# Minibinder variants against the conserved virulence factor B-like winged helix domain-containing protein

Target sequence: MTLQQKILSHFATYDNFNPDDVVEVFGVSKTHAKSTLSRLKKKGKIEMESWGIWRVVEPQLHLTVVERKKEILEEQFELLARLNEQSDDPREIEDRIKLMIRLANQF

Starting minibinder sequence: SLSAPLEIVKNKFNQGKAEKAEDLLYDAVFFGKEPVDFDDPEVYDLTSSVLSKAPKEDLKHFRDAAKETLDTKSKSYKKLKKLIDAALAQ

Predicted complex (target, then binder):
């Protein structure tokens, strides 16, 4: 993966980031980080929120498989909790709690 | 004449803070609200001074960003490219 692709993937889940975050995460020089950010800005893939503060444009396009998996597992955990709120059957409740614990161990 | 951002670059360079001057020059060139005009002799001379002290790796990144993001057909870009190439050659 190119540094451009790594920046988009990594920071897609962040509200914003700055060049020092890129340096810290990827171990590149500040000039290398800023060069890459200027190219991403030119392509419209990031935008400047305020001076020196960047955001990934359309971050959903850059989410990794791991982040999508985490999102799905959290949704399933919440669904099981809602189903237990509607149930009076202790066996169903216990079975869903066991599944919820297994899902929580994946977060 | 020098814009306000470039006056700050000049001041940092004259204080011996070459790395900070380089960093601020980068911001002015690539992230500033107004294009930097390297055909202006004062801008040209300041840029020459700052780039002459920059590490070669930084100059390569400067070159790559300029080529990809600036108007490569402009006289201003051709002046900047000359400065970058000269600094890389030393």
């Amino acid at each position: 993966m190119t540094l451009q692709q790594k920046i988009l993937s990594h920071f897609a889940t962040y509200d914003n980031f700055n060049p020092d975050d890129v340096v810290e995460v990827f171990g590149v020089s500040k000039t290398h980080a800023k060069s890459t950010l200027s190219r991403l800005k030119k392509k419209g893939k990031i935008e400047m929120e305020s001076w020196g503060i960047w955001r990934v444009v359309e971050p959903q396009l850059h989410l990794t498989v791991v982040e999508r998996k985490k999102e799905i597992l959290e949704e399933q955990f919440e669904l099981l909790a809602r189903l237990n709120e509607q149930s009076d059957d202790p066996r169903e409740i216990e079975d869903r709690i066991k599944l919820m614990i297994r899902l929580a161990n994946q977060f | 004449s020098l814009s306000a951002p470039l006056e700050i670059v000049k001041n940092k360079f004259n204080q011996g803070k070459a790395e900070k001057a380089e960093d601020l020059l980068y911001d002015a060139v690539f992230f500033g609200k107004e294009p930097v005009d390297f055909d202006d002799p004062e801008v040209y001379d300041l840029t020459s001074s700052v780039l002459s002290k920059a590490p070669k790796e930084d100059l390569k990144h400067f070159r790559d960003a300029a080529k990809e993001t600036l108007d490569t057909k402009s006289k201003s870009y051709k002046k900047l490219k000359k400065l970058i190439d000269a600094a890389l050659a030393q």

All structures and binding effects described here were computed, and none was measured.

## 1. E22Y and F31L

The first candidate combined E22Y and F31L, both in binder helix 2, and was predicted to be severely damaging. In the starting design, Glu22 hydrogen-bonded to the target's Thr31, while Phe31 lay against a broad target patch of Lys34, Leu37, Ser38, Lys41, Met48, Trp51 and Trp54. The candidate could not be placed reliably on the target. Leucine may have covered too little of that patch, but the blame could not be divided between the replacements. The starting design remained the incumbent.

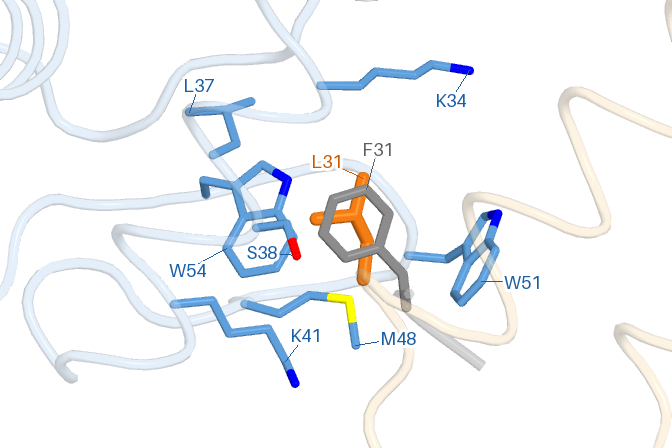
F31L beside target residues including Lys34, Met48, Trp51 and Trp54, with the old side chain gray, the new one orange and the target's residues blue. Throughout, dashed lines are the polar contacts of just the one model drawn; the text goes by what most predictions agree on, which may be fewer bonds.

## 2. E68Q

E68Q, in helix 4, was expected to hurt badly. The binder's Glu68 had rested against the target's Arg39 and formed a salt bridge with it, whereas the glutamine variant had no trustworthy binding mode. Glutamine has nearly the shape of glutamate without its charge, so the charge was probably what mattered.

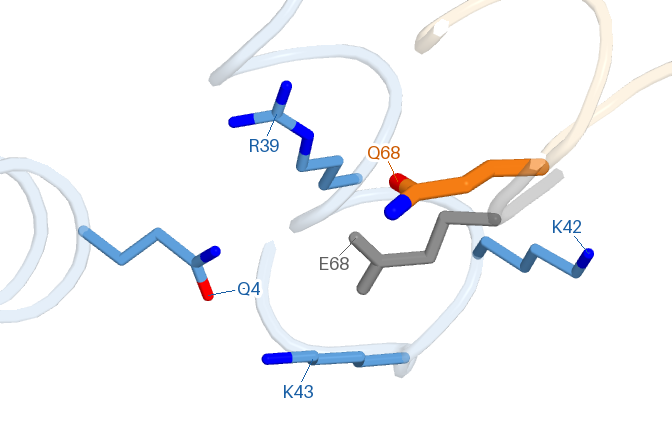
E68Q with the target's Gln4, Arg39, Lys42 and Lys43.

## 3. D39E

The loop replacement D39E was predicted to be advantageous, and this candidate became the incumbent. Neither aspartate nor the slightly longer glutamate made lasting contact with the target from this position, so the contacts did not explain the gain.

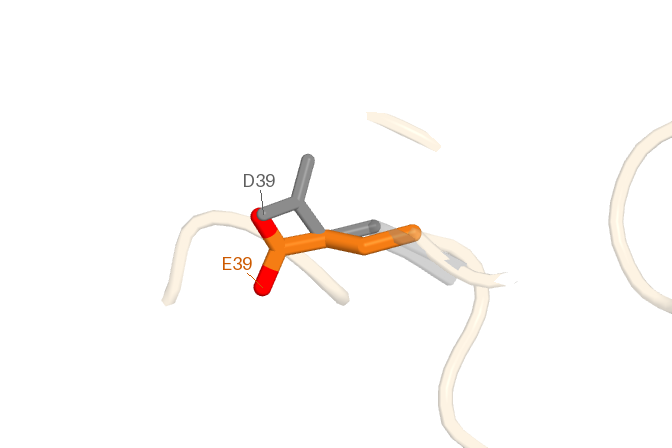
D39E, with no target residue near enough to be drawn.

## 4. F30G

Removing a helix 2 side chain with F30G was predicted to be highly damaging. The binder's Phe30 had only grazed the target's Ser38, yet without it no convincing complex emerged. So light a contact hardly accounted for the loss. Glycine favors helices poorly, and it may have loosened this one or left a gap in the binder's own packing.

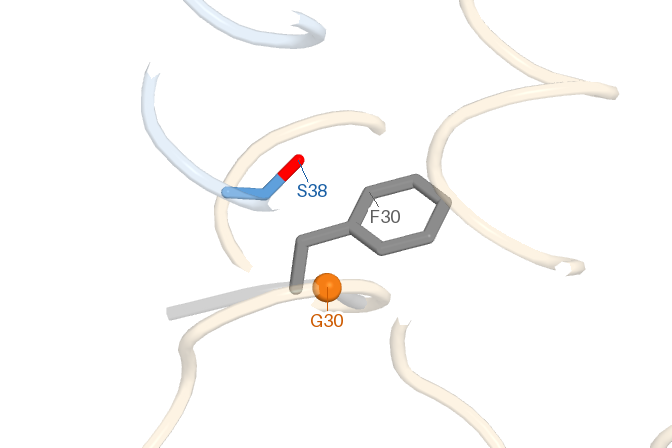
F30G overlaid on the incumbent's pose, with the target's Ser38.

## 5. H61I

With H61I in helix 4, the prediction was again one of heavy damage. His61 had leaned on the target's Thr31 and His32 and made a backbone hydrogen bond to its Ser35. The candidate's placement was uncertain. A branched, nonpolar isoleucine was plausibly a poor substitute for a flat, polar ring among these polar neighbors.

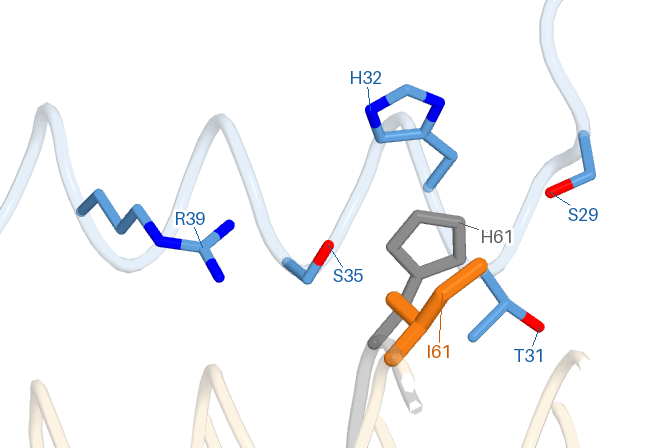
H61I among the target's Ser29, Thr31, His32, Ser35 and Arg39.

## 6. Y26W and T69K

Together, Y26W in helix 2 and T69K in helix 4 were expected to hurt greatly. Tyr26 had lain against the target's Lys34 and Ser35, hydrogen-bonding to their backbone and to Ser38. Thr69 had touched the target's Ser38, Arg39 and Lys42. No dependable arrangement was found for the candidate. Tryptophan may have been too bulky, or the new lysine may have been repelled by the basic residues opposite, but neither was tested alone.

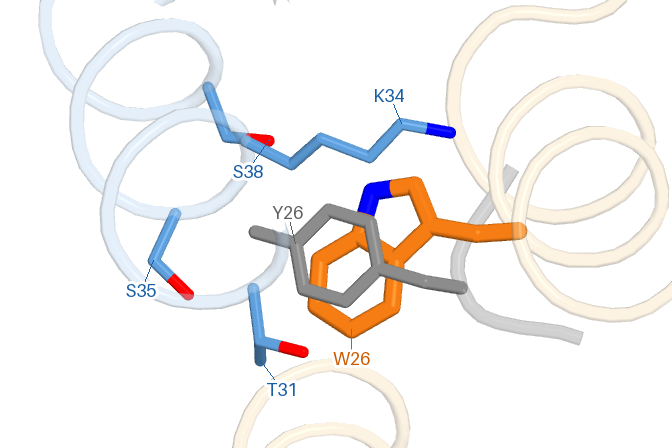
Y26W with the target's Thr31, Lys34, Ser35 and Ser38.

## 7. F31M

On its own, F31M was predicted to be very damaging. The incumbent's Phe31 had contacted Lys34, Ser38, Lys41, Met48, Trp51 and Trp54 of the target, and methionine left the complex poorly defined. Hydrophobicity alone seemed insufficient here, perhaps because a flexible chain cannot supply the broad, rigid face that a ring offers to the tryptophans.

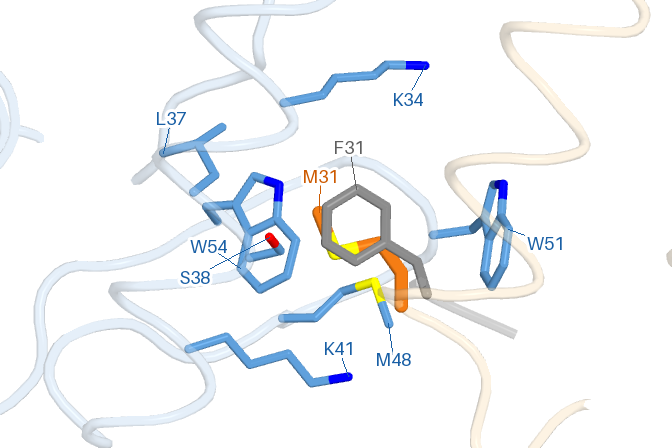
F31M facing target residues including Lys34, Met48, Trp51 and Trp54.

## 8. D58I

D58I, in helix 4, was expected to hurt substantially. The binder's Asp58 had both touched and hydrogen-bonded to the target's Thr31, and the candidate found no reliable seat. Isoleucine can pack, but its side chain cannot accept a hydrogen bond, which suggested that the polar interaction counted.

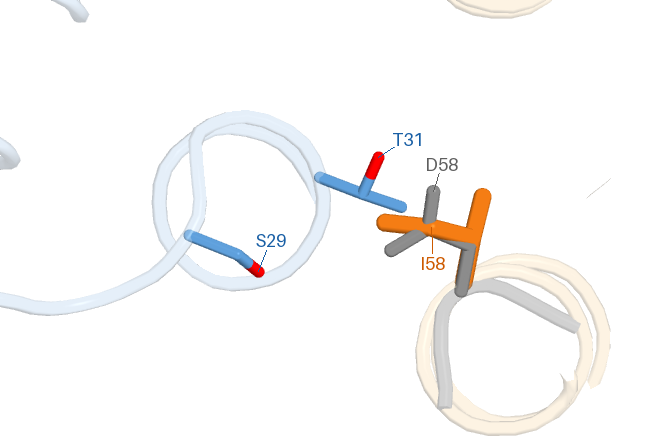
D58I superimposed on the incumbent's pose, with the target's Ser29 and Thr31.

## 9. D27W

The helix 2 replacement D27W was predicted to be strongly damaging. Asp27 had formed a salt bridge with the target's Lys34 while sitting against its Trp51. With tryptophan, the binder's position could not be established. The likely costs were the missing charge and a large ring forced into a small space.

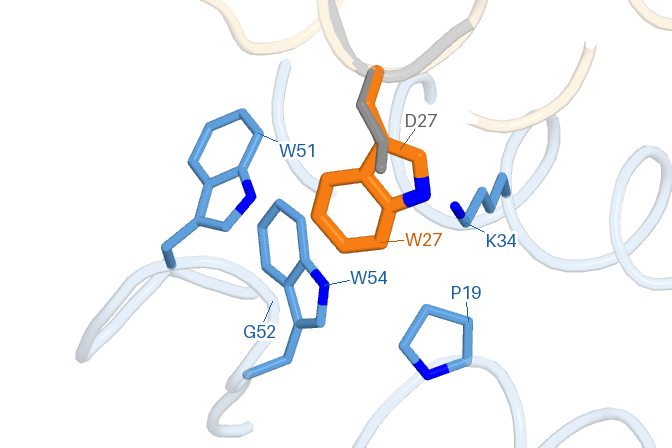
D27W laid onto the incumbent's pose, near target residues including Lys34, Trp51 and Trp54.

## 10. E7Q and E22F

Pairing E7Q in helix 1 with E22F in helix 2 was expected to help greatly, and both joined D39E in the new incumbent. Binder position 7 had no persistent target contact before or after. At position 22, glutamate's hydrogen bond to the target's Thr31 gave way to a phenyl ring resting on the same residue, while the binder's Phe31 lost contact with the target's Met48. Threonine has a methyl group as well as a hydroxyl, so a nonpolar cover may have suited it, although the gain could be assigned only to the pair.

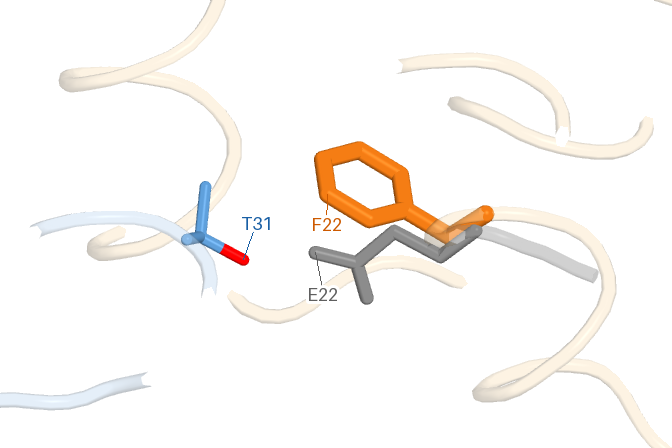
E22F next to the target's Thr31.

## 11. A65Q

Enlarging a helix 4 side chain with A65Q was predicted to be severely damaging. Ala65 had fitted against the target's Ser35, and the glutamine variant yielded no credible complex. The helices probably approached too closely there to admit a much longer side chain.

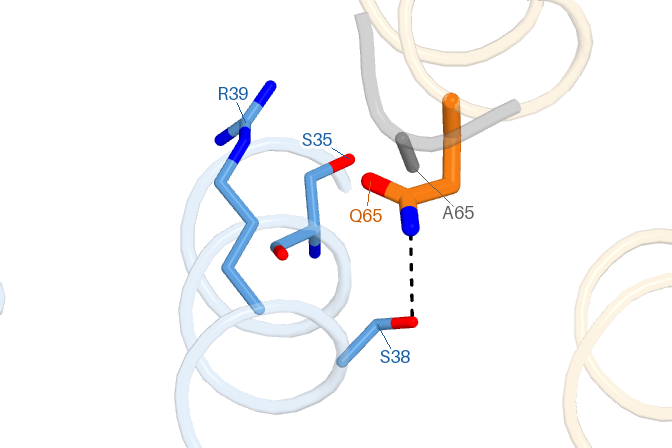
A65Q with the target's Ser35, Ser38 and Arg39.

## 12. D27E

D27E was expected to hurt a great deal. Asp27 had paired with the target's Lys34 and touched its Trp51, but with glutamate no binding mode could be trusted. Because the charge was preserved, the result pointed to reach and geometry: one extra methylene may have misplaced the carboxylate.

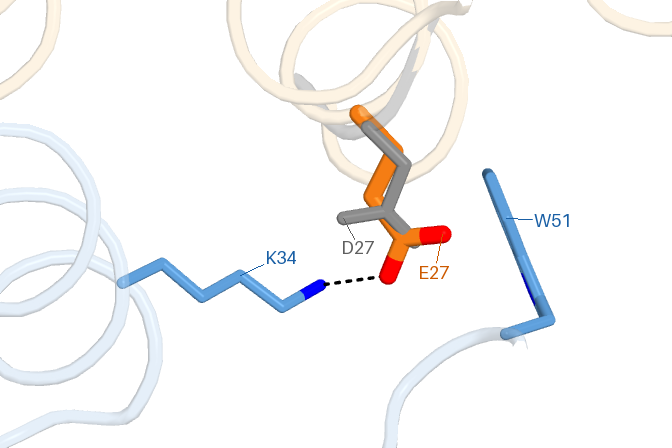
D27E beside the target's Lys34 and Trp51.

## 13. Y26F

Y26F was predicted to be advantageous and was carried into the incumbent. Removing the hydroxyl cost the hydrogen bonds to the target's Ser38 and to the backbone of its Lys34 and Ser35. The ring still lay against the latter two and now also met the target's Thr31, while the binder's Phe31 gained contact with the target's Leu37. Those hydrogen bonds may not have repaid the cost of stripping water from the hydroxyl, and the smaller ring may have settled more comfortably.

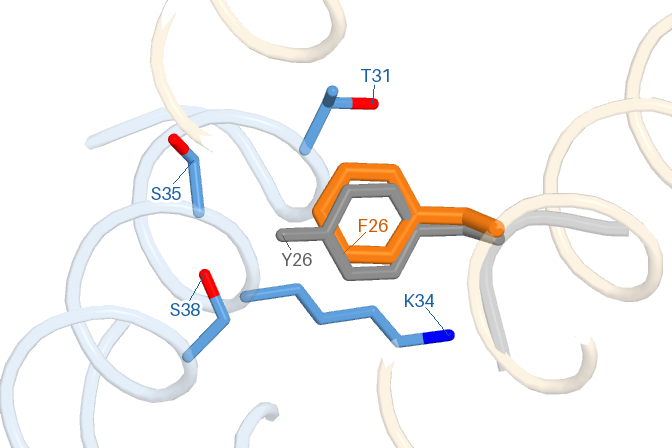
Y26F with the target's Thr31, Lys34, Ser35 and Ser38.

## 14. D27L and E68W

The candidate carrying D27L and E68W was predicted to be highly damaging to binding. It removed the acids that had formed salt bridges with the target's Lys34 and Arg39, respectively, and could not be docked with any certainty. The separate costs were unknown, but the outcome agreed with earlier single replacements at both positions.

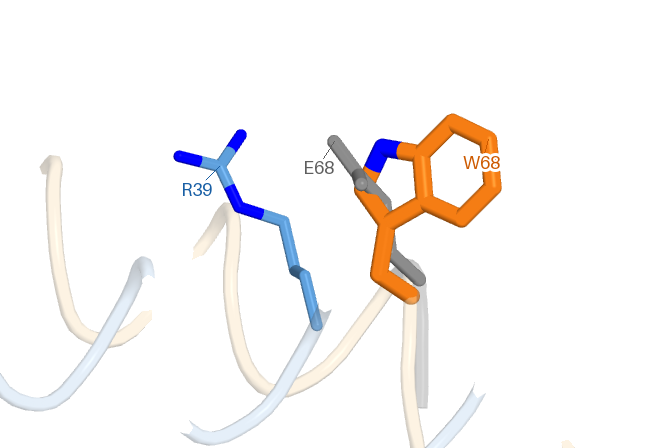
E68W overlaid on the incumbent's pose, with the target's Arg39.

## 15. F22K and D27E

In combination, F22K and D27E were expected to hurt badly. Phe22 had covered the target's Thr31, and Asp27 had engaged its Lys34 and Trp51. The candidate had no well-defined interface. Since D27E alone had already been very damaging, this said little about lysine at binder position 22.

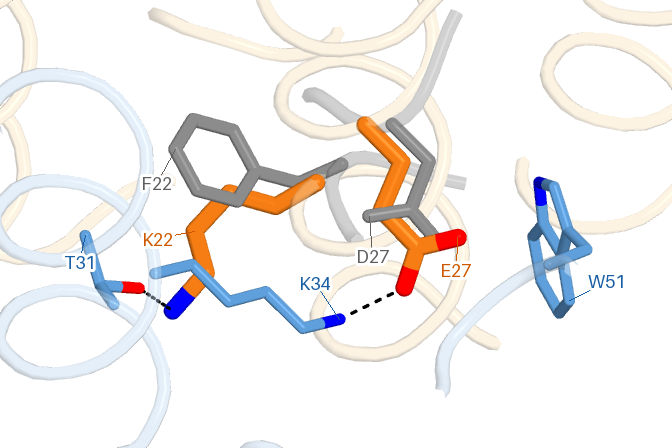
D27E and F22K with the target's Thr31, Lys34 and Trp51.

## 16. F31D

F31D was predicted to be damaging. Phe31 had spanned the target's Lys34, Leu37, Ser38, Trp51 and Trp54, whereas aspartate reached only its Met48 and Trp51. A small, charged group presumably covered this largely nonpolar patch poorly. The contacts did not explain why the setback was milder than with methionine, though the incumbent had changed in between.

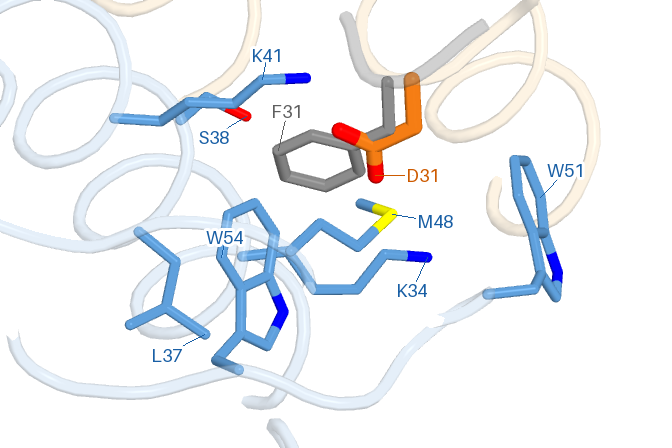
F31D facing target residues including Leu37, Met48, Trp51 and Trp54.

## 17. K67I and L83I

K67I in helix 4 and L83I in helix 5 were predicted to be tolerated, with essentially no change, and the incumbent was kept. Neither position engaged the target consistently before or after, in keeping with a neutral result.

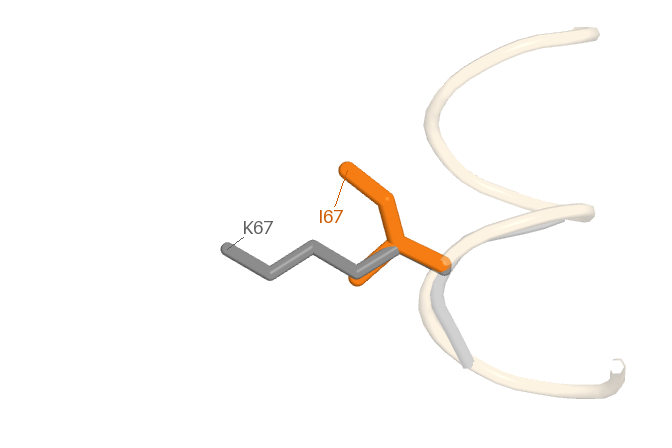
K67I, with no target residue close enough to be shown.

## What the target wants from a binder

The best design overall carried E7Q, E22F, Y26F and D39E. It was predicted to be far better than the start, and its interface was modelled with confidence.

Final sequence: SLSAPLQIVKNKFNQGKAEKAFDLLFDAVFFGKEPVDFEDPEVYDLTSSVLSKAPKEDLKHFRDAAKETLDTKSKSYKKLKKLIDAALAQ

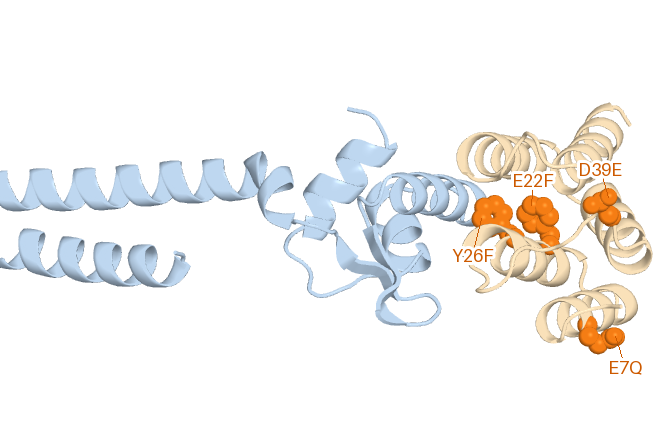
The final complex, with the target pale blue, the binder pale orange and the side chains that differ from the start as orange spheres.

The predictions favored an interface carried by binder helices 2 and 4. On helix 2, they favored phenyl rings: Phe22 over the target's Thr31, Phe26 along its Thr31, Lys34 and Ser35, and Phe31 on the patch around its Leu37, Trp51 and Trp54. Support for Phe22 came only from a paired replacement.

Opposite the target's basic residues, the predictions favored acids, with a short Asp27 for Lys34 and Glu68 for Arg39. The binder's Asp23 also formed salt bridges with the target's Lys30 and Lys34, but was never varied. Elsewhere on helix 4, the preference was for polar Asp58 and His61 near the target's Thr31 and a small Ala65 against its Ser35. Thr69 met the target's Ser38, Arg39 and Lys42, but was never changed alone.

The predictions argued against removing the charges at binder positions 27 and 68, lengthening the side chains at 27 or 65, putting isoleucine at 58 or 61, giving up the ring at 31, or placing glycine at 30.